# Fitting a nanobody to an RCK domain protein

The surface this nanobody covers is a largely hydrophobic patch of β-strands, bordered by helices and loops. It belongs to an RCK N-terminal domain-containing protein from Chloroflexota and may represent just one domain of that protein.

Target sequence: MRVWVIGADQRGSEVLRQLKKNENIDVFVTDSKERPRAVSDGVINKVDQVEVVTPVNVNTLARRIRPDLIIIDPAADQRNLGRVTGGPTFAASLTTEIANASEYPCVVL

Starting nanobody: QVQLVESGGGLVQAGGSLRLSCAASGFTEPILLMAWYRQAPGKEREWVAAITISLENIKYADSVKGRFTISRDNAKNTVYLQMNSLKPEDTAVYYCYVFAFDFYWGQGTQVTVSA

Structure prediction before any mutation:
């Protein structure tokens, strides 16, 4: 089973800790940062690709990755946007839009 | 404590229908996604249909679009797969699958479609 994790911040890191316990799950990790929380905390050594995932590019990326499930950290787009009053709400809307645009099964954490 | 109970599999002739059910119980985390996967003999497991509880997104694999319908009953924490216009290539073990910050799946239910 191949799983694409978009965003390796707090909730993404929690999921990655669990997924590492299962040898039948092959994980592909993207984050817009080279050293997201999951890397700095030692949960993973590196992300598989540094990428800003959007509703526009999610399917192009997914066709290459060929995931069975996409898991989206709700903080995936909260960088500089979190300084705006609606930052977390705006980021949640963008991750929902990514999930809605995907041709593949998605869950937002 | 966590339990996934699948039912509804069986033998059916091509063109026929089956309805699979999977009841989920004992979860302490929110169930974020419920899905059906299948595995035919000698093949890799493949996803069939998925429904998110929080986003209400429904996705189907291309091979089943228009023939299968996934649905859920929130009160019963149960997911269904209505399988219509069944073909011999739909023969597989069908697994109920839940994501709730970890992965849980049942033992599977056999679906056999004869020509």
């Amino acid at each position: 089973m191949r799983v694409w994790v978009i965003g390796a911040d707090q909730r993404g890191s929690e999921v990655l800790r669990q997924l590492k316990k299962n040898e039948n799950i092959d994980v592909f990790v993207t984050d817009s940062k080279e050293r997201p929380r999951a890397v700095s905390d030692g949960v993973i050594n590196k992300v598989d690709q540094v990428e800003v995932v959007t509703p526009v590019n999610v399917n192009t990326l997914a066709r290459r990755i060929r995931p069975d499930l996409i898991i989206i950290d709700p903080a995936a787009d909260q960088r500089n946007l979190g300084r705006v009053t609606g930052g977390p709400t705006f980021a949640a809307s963008l991750t929902t839009e990514i999930a809605n645009a995907s041709e593949y099964p998605c869950v937002v954490l | 404590q966590v339990q996934l109970v699948e039912s509804g599999g069986g033998l059916v002739q091509a063109g026929g229908s089956l309805r699979l059910s999977c009841a989920a119980s004992g979860f302490t985390e929110p169930i974020l996604l419920m899905a059906w996967y299948r595995q035919a003999p000698g093949k890799e497991r493949e996803w069939v249909a998925a429904i998110t509880i929080s986003l209400e997104n429904i996705k189907y694999a291309d091979s089943v679009k228009g023939r299968f319908t996934i649905s859920r009953d929130n009160a019963k924490n149960t997911v269904y797969l209505q399988m219509n216009s069944l073909k011999p290539e739909d023969t597989a073990v069908y697994y109920c699958y839940v994501f709730a910050f970890d992965f849980y799946w049942g033992q599977g239910t056999q679906v056999t479609v004869s020509a």

All structures and outcomes here come from computer prediction, with no laboratory measurement. Numbering runs sequentially along each chain and follows no antibody scheme. Changes are always in the binder, and each mutant is built on, and compared with, the best design so far.

## 1. L33F

L33, in CDR1, only grazes target L69, P105, C106 and V107. What happens when it grows into an aromatic ring?

Prediction: The modelled interaction gets weaker. F33 rests against target L69, P105 and V107, so the added contact brings no benefit, perhaps because the ring crowds its neighbors.

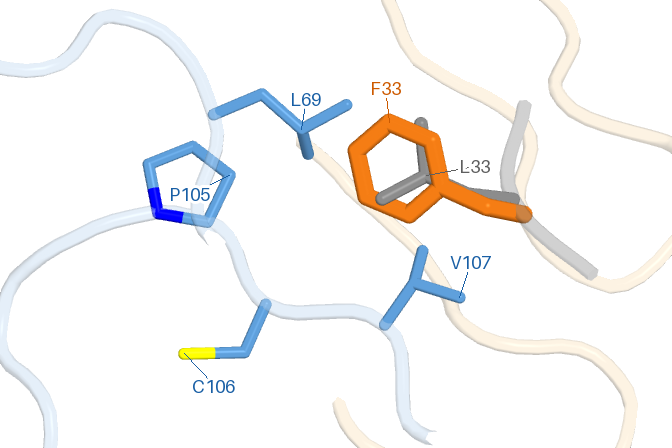
L33F beside target L69, P105, C106 and V107, with the old side chain gray, the new one orange and target residues blue. In every panel, a dashed line is a polar contact in that particular model; the text follows the consensus of the predictions, so the two can differ.

## 2. F99V

F99, in CDR3, lies against target V15, I71, V107 and L109. How does a small hydrophobic residue fare here?

Prediction: This is a poorer predicted binder. V99 merely brushes target L69 and V107, while binder F101 loses target L109 and binder F103 trades target M1 and I25 for V15. Valine probably leaves the hydrophobic site underfilled.

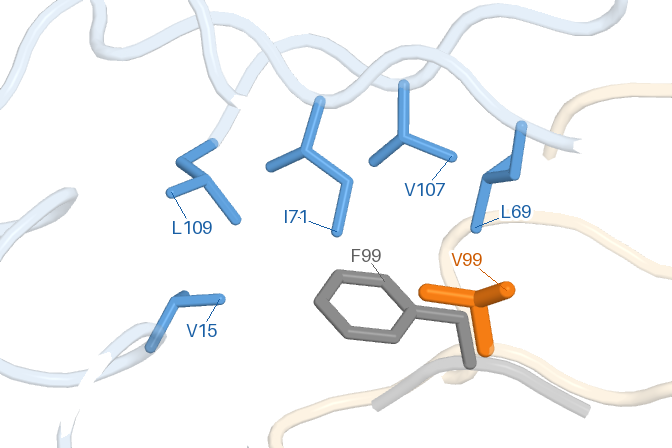
F99V with target V15, L69, I71, V107 and L109.

## 3. L33G

What if binder L33, with its light touch on target L69, P105, C106 and V107, loses its side chain?

Prediction: Predicted affinity holds about level, and leucine stays. G33 just skims target V107, which suggests that the leucine contributes little in this design.

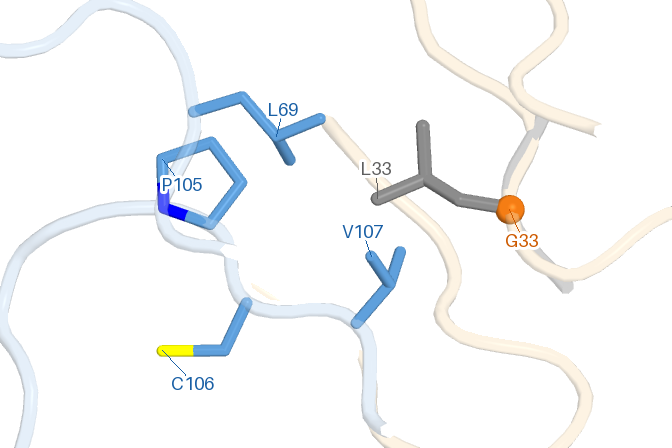
L33G with target L69, P105, C106 and V107.

## 4. F99G

And what follows the same removal at binder F99, whose ring meets target V15, I71, V107 and L109?

Prediction: Predicted affinity falls sharply, and the binder can no longer be placed reliably. Glycine presumably leaves the site empty and makes CDR3 more flexible.

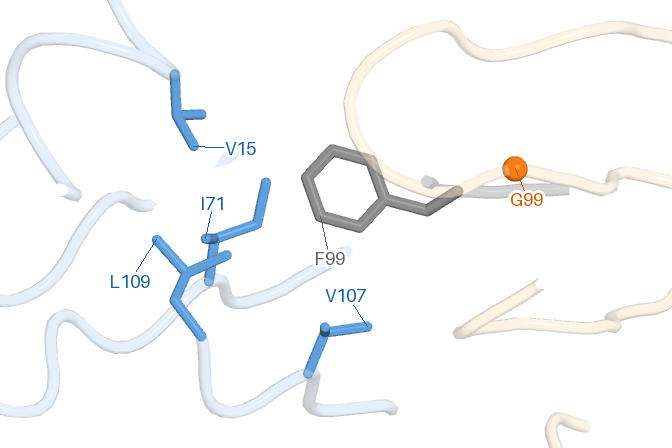
F99G with target V15, I71, V107 and L109.

## 5. L32A/N57G/Y97R

Binder L32 contacts target V107, N57 in CDR2 hydrogen-bonds to target N100, and Y97 in CDR3 leans on target M1. What comes of trimming two and charging the third?

Prediction: The mutant is expected to be a much weaker binder, with no dependable pose. Lost packing or a charge beside hydrophobic residues could be responsible, but the changes cannot be separated.

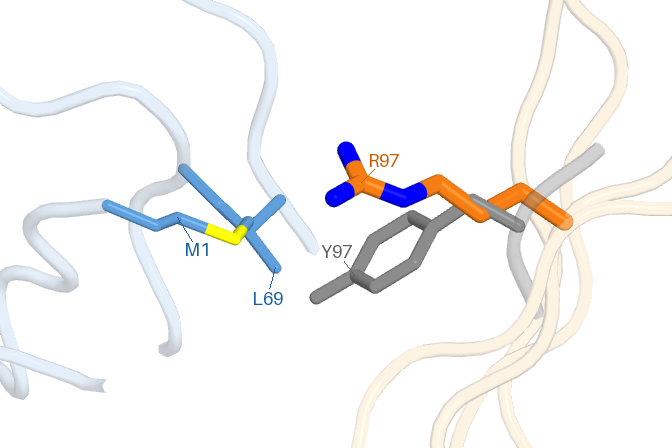
Y97R with target M1 and L69.

## 6. F99L

Leucine is nearer phenylalanine in size than valine is. How does it serve in place of binder F99, against target V15, I71, V107 and L109?

Prediction: The change is predicted to destabilize the complex severely, leaving its arrangement uncertain. Leucine fares worse than the smaller valine, so volume alone is no explanation. The site may favor a flat ring.

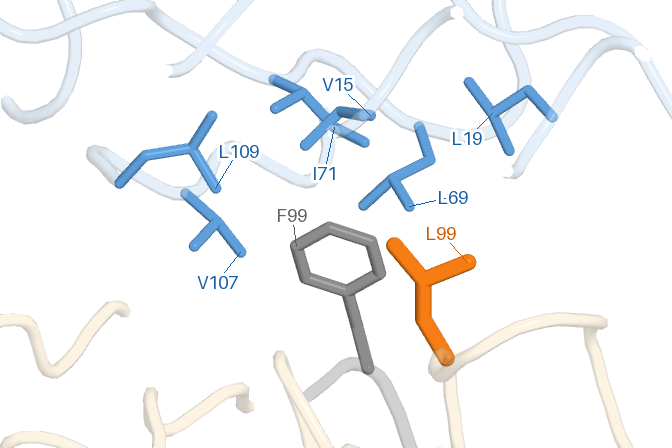
F99L with target V15, L19, L69, I71, V107 and L109.

## 7. T52L/Y97K/F99W

Binder T52 grazes target C106, Y97 contacts target M1, and F99 sits among target V15, I71, V107 and L109. What do a leucine, a lysine and a larger ring do?

Prediction: The modelled interaction gets far weaker, and no trustworthy pose emerges. Tryptophan may be too large, or lysine a poor partner for methionine, but neither is tested alone.

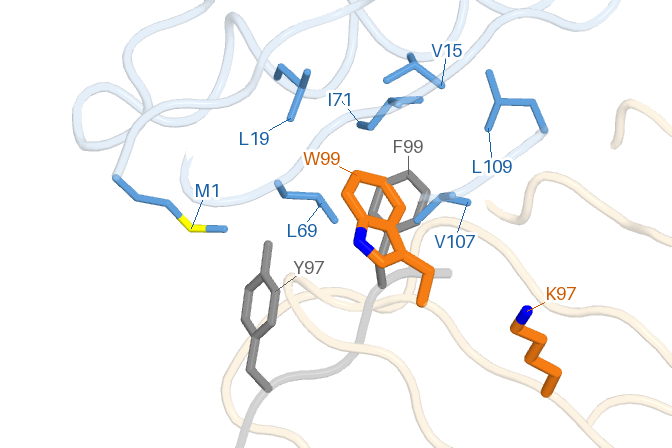
F99W and Y97K with target M1, V15, L69, I71, V107 and L109.

## 8. L55M

L55, in CDR2, lightly touches target T96 and A99. What does a more flexible hydrophobic chain do there?

Prediction: Predicted affinity is essentially unchanged, and leucine stays. M55 makes no consistent contact, so the original touch probably matters little.

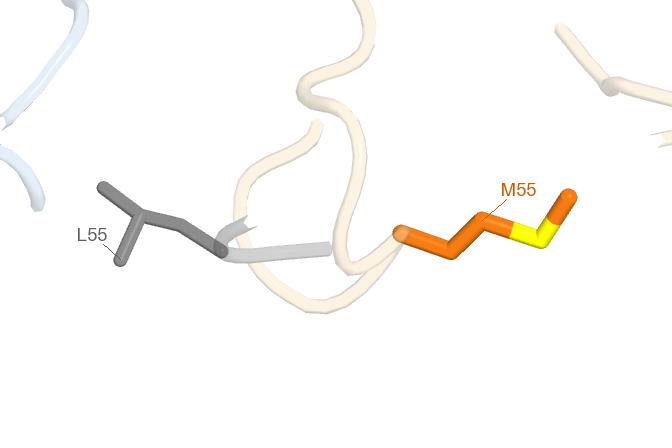
L55M, with the old binder laid onto the new pose and no target residue near enough to draw.

## 9. L55F

How about a rigid ring in place of binder L55, at that same glancing contact with target T96 and A99?

Prediction: The change is predicted to stabilize the complex and is carried forward. F55 settles onto target T96 and A99, and binder T52 gains a hydrogen bond to the backbone of target C106. The broad ring may reach surface that leucine and methionine miss.

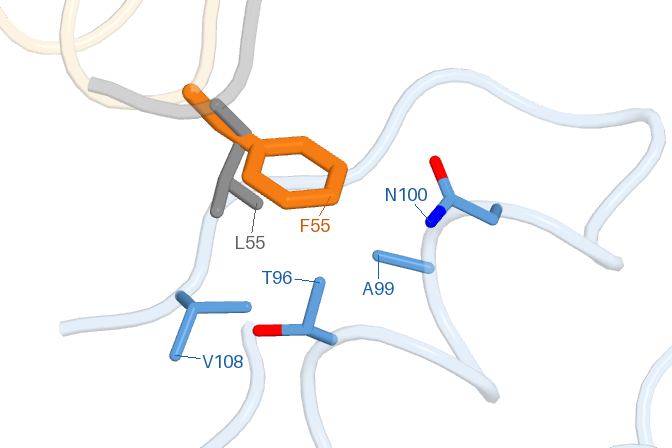
L55F with target T96, A99, N100 and V108.

## 10. L33F/I53L/F103L

Binder L33 now contacts target L69 and V107, while I53 in CDR2 has no regular partner. F103 in CDR3 covers target M1, V3, L19, I25 and L69. How does this hydrophobic reshuffle fare?

Prediction: It is a better predicted binder, and all three changes are carried forward. F33 adds target P105, L53 still has no steady contact, and L103 keeps target M1, I25 and L69. Binder S54 gains a hydrogen bond to the backbone of target V108. CDR2 may sit more favorably, but no single change can take the credit.

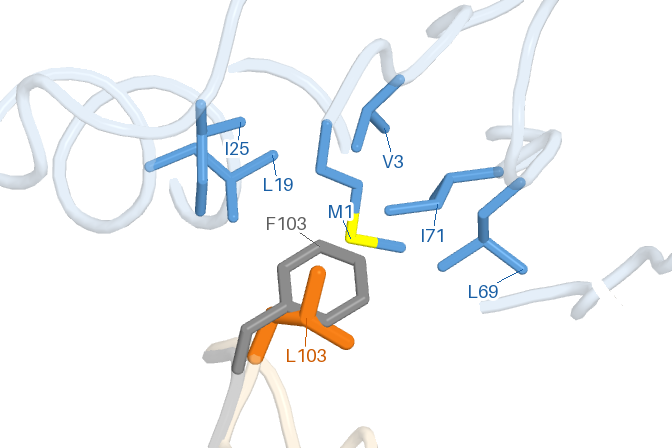
F103L with target M1, V3, L19, I25, L69 and I71.

## 11. T52L/F55L/N57D

In CDR2, T52 bonds to the backbone of target C106, F55 rests on target T96, A99 and V108, and N57 grazes target N100. What do two leucines and an aspartate bring?

Prediction: The modelled interaction stays much the same, so none is kept. L52 swaps the hydrogen bond for packing on target P105, L55 retains target A99 and V108, and D57 still grazes target N100. Binder E44 gains a salt bridge with target R2, so gains may offset losses.

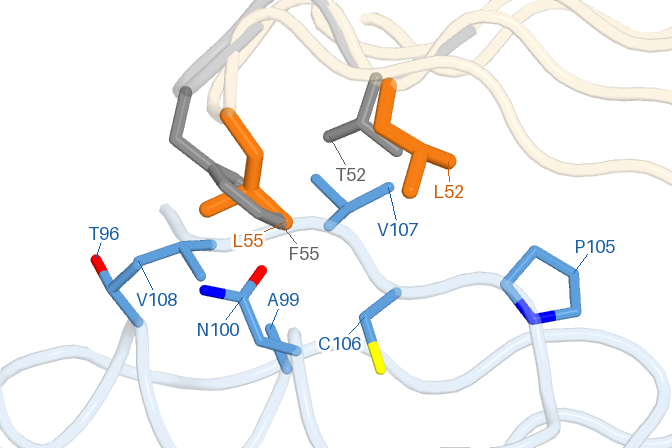
F55L and T52L with target T96, A99, P105, C106, V107 and V108.

## 12. L32I

L32, in CDR1, lies against target V107. Does it matter where its side chain branches?

Prediction: Predicted affinity falls steeply. I32 still contacts target V107, but binder S54 loses its bond to the backbone of target V108. Branching next to the backbone may disturb the loops, though the contacts hardly explain so large a drop.

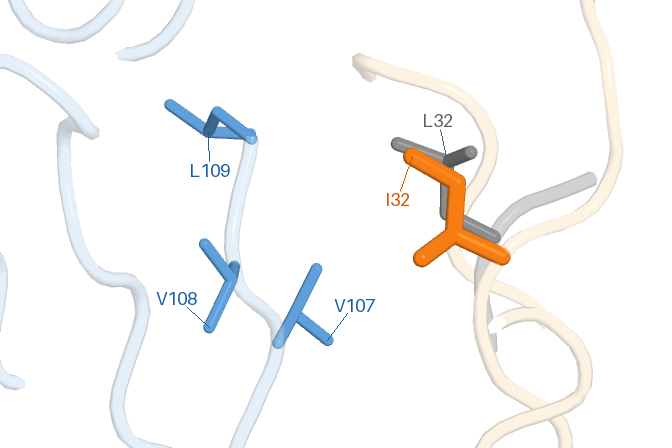
L32I with target V107, V108 and L109.

## 13. F33L

Binder F33 presses on target L69, P105 and V107. What happens when leucine returns, now alongside binder L53, F55 and L103?

Prediction: The modelled interaction gets stronger, and the reversion is carried forward. L33 keeps target L69 and P105. In the binder framework, E44 forms a salt bridge with target R66 and R45 meets target M1 and D68, although binder Y37 and T52 lose hydrogen bonds. Mutant 10 therefore probably gained through I53L, F103L or both, despite its ring at 33.

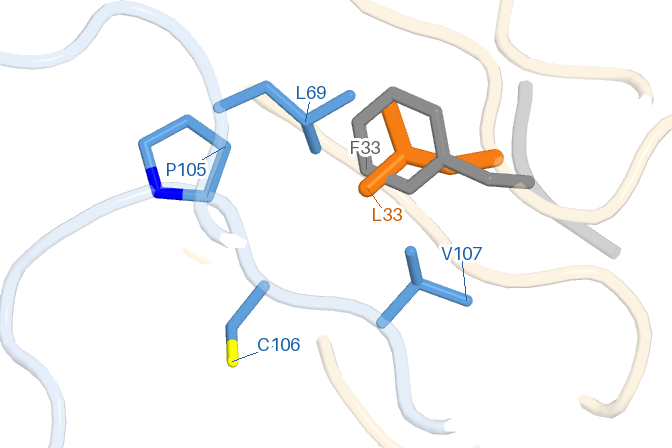
F33L with target L69, P105, C106 and V107.

## 14. L32I/L33T/F99S

Binder L32 contacts target V107, L33 meets target L69 and P105, and F99 lies among target V15, L69, I71, V107 and L109. What results from one isomer and two small polar residues?

Prediction: This is a far poorer predicted binder, with no reliable placement. That fits the earlier losses at 32 and 99, though each change's share is unknown.

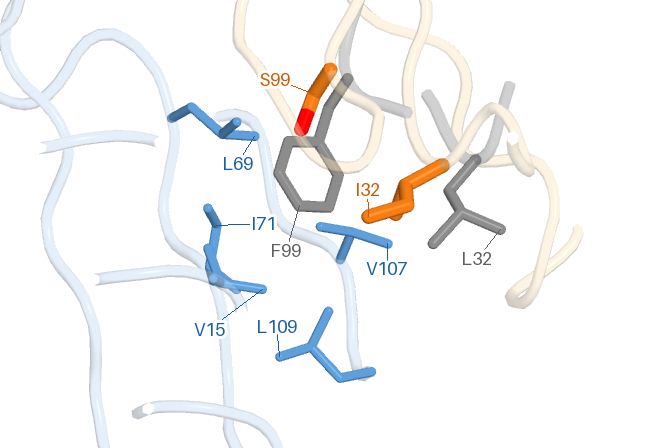
F99S and L32I, laid onto the earlier design's pose, with target V15, L69, I71, V107 and L109.

## 15. N57I/F101L/D102N

Binder N57 bonds to the backbone of target A99. In CDR3, F101 skims target R11, V15, Q18 and L109, and D102 contacts target Q18. What if all three change?

Prediction: Predicted affinity hardly moves, and the mutant is set aside. I57 only brushes target N100, L101 nestles against target E14, V15 and Q18, and N102 keeps target Q18. These positions appear tolerant, unless their effects cancel.

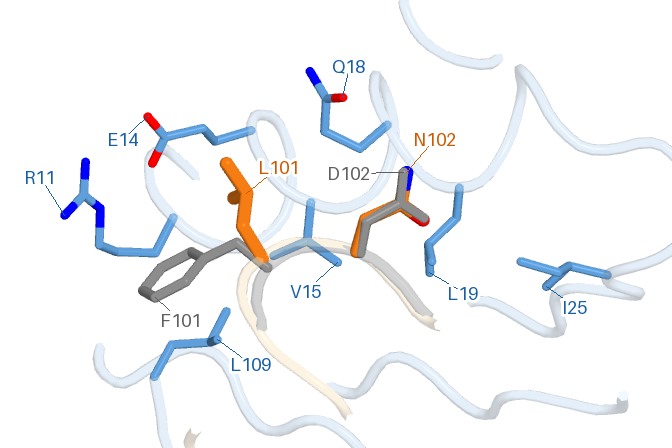
F101L and D102N with target R11, E14, V15, Q18 and L109.

## 16. N57D

Binder N57 hydrogen-bonds to the backbone of target A99. What does a negative charge do here by itself?

Prediction: The modelled complex is about as stable as before, and asparagine stays. D57 has no lasting contact, and binder K59 loses its bonds to the backbone of target N100 and S102. Binder T52 regains its bond to target C106, which may compensate.

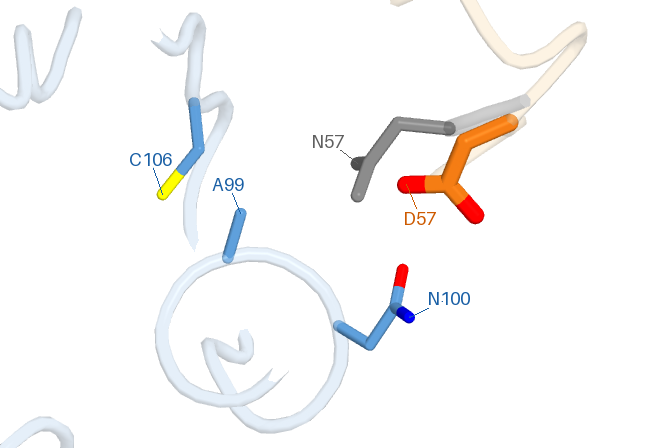
N57D with target A99, N100 and C106.

## 17. N57Q

What if binder N57, bonded to the backbone of target A99, keeps its amide but grows one carbon longer?

Prediction: Binding is expected to be similar, so asparagine again stays. Q57 touches and hydrogen-bonds to target N100, while binder K59 trades a backbone bond to target N100 for one to Y104. This polar edge seems to offer interchangeable partners.

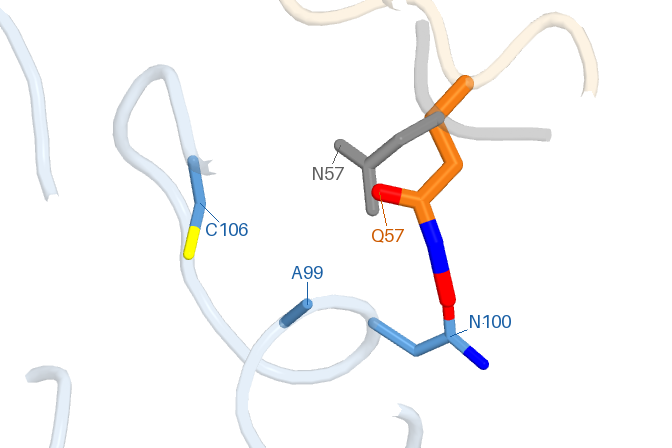
N57Q with target A99, N100 and C106.

## 18. L33I/F101S/L103V

Binder L33 contacts target L69 and P105, F101 skims target R11, V15, Q18 and L109, and L103 rests on target M1 and I25. How do two β-branched residues and a serine fare?

Prediction: The mutant is expected to be a far weaker binder and finds no convincing pose. Thinning CDR3's hydrophobic cover is a plausible cause, but isoleucine at 33 could also contribute.

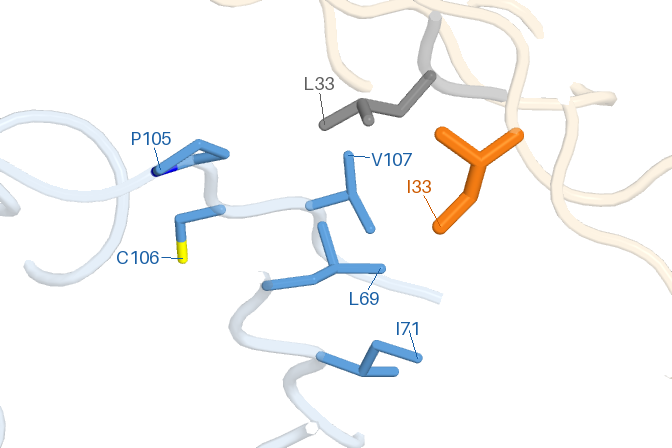
L33I with target L69, I71, P105, C106 and V107.

## 19. L33Q

What happens when a polar amide replaces binder L33 against target L69 and P105?

Prediction: The change is predicted to destabilize the complex greatly. Q33 keeps only target L69, and the binder shifts. Despite new hydrogen bonds elsewhere, binder L32, Y37 and E44 lose target V107, M1 and R66, respectively. Since glycine is tolerated in the starting design, burying a polar group is a likelier problem than losing leucine's contacts.

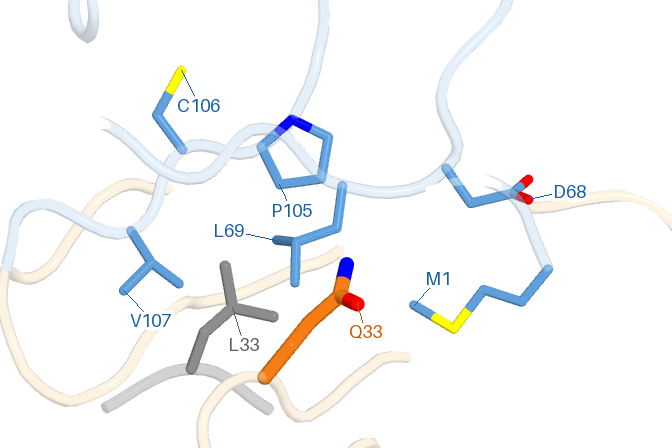
L33Q with target M1, D68, L69, P105, C106 and V107.

## What this target wants from a binder

The best design overall is mutant 13, which differs from the start by I53L/L55F/F103L. It is a far better predicted binder, with a confidently modelled interface.

Final nanobody: QVQLVESGGGLVQAGGSLRLSCAASGFTEPILLMAWYRQAPGKEREWVAAITLSFENIKYADSVKGRFTISRDNAKNTVYLQMNSLKPEDTAVYYCYVFAFDLYWGQGTQVTVSA

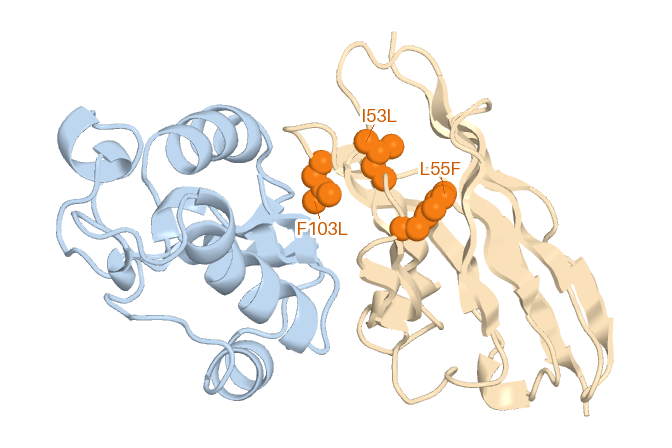
The final complex, with the target pale blue, the binder pale orange and side chains that differ from the start as orange spheres.

The predictions favor a hydrophobic center built around binder F99, whose ring meets target V15, L69, I71, V107 and L109. They also favor leucine at binder 32, beside target V107, and at 33, over target L69 and P105. Binder Y37, Y97, L103 and W105 gather around target M1, while W47 and A50 cover target P105.

Phenylalanine at binder 55 helps as a single change, although it has no firm contact in the final model. Leucines at 53 and 103 are supported only as a pair. At the rim, binder E44 and R45 pair with target R66 and D68, and binder K59 bonds to the target backbone, but none of these three is varied. Binder 57 accepts asparagine, aspartate or glutamine.

The predictions argue against shrinking binder F99, putting isoleucine at 32, or placing phenylalanine or glutamine at 33. Positive charge at 97 and a smaller 101 and 103 together are also suspect, though they appear only alongside other changes.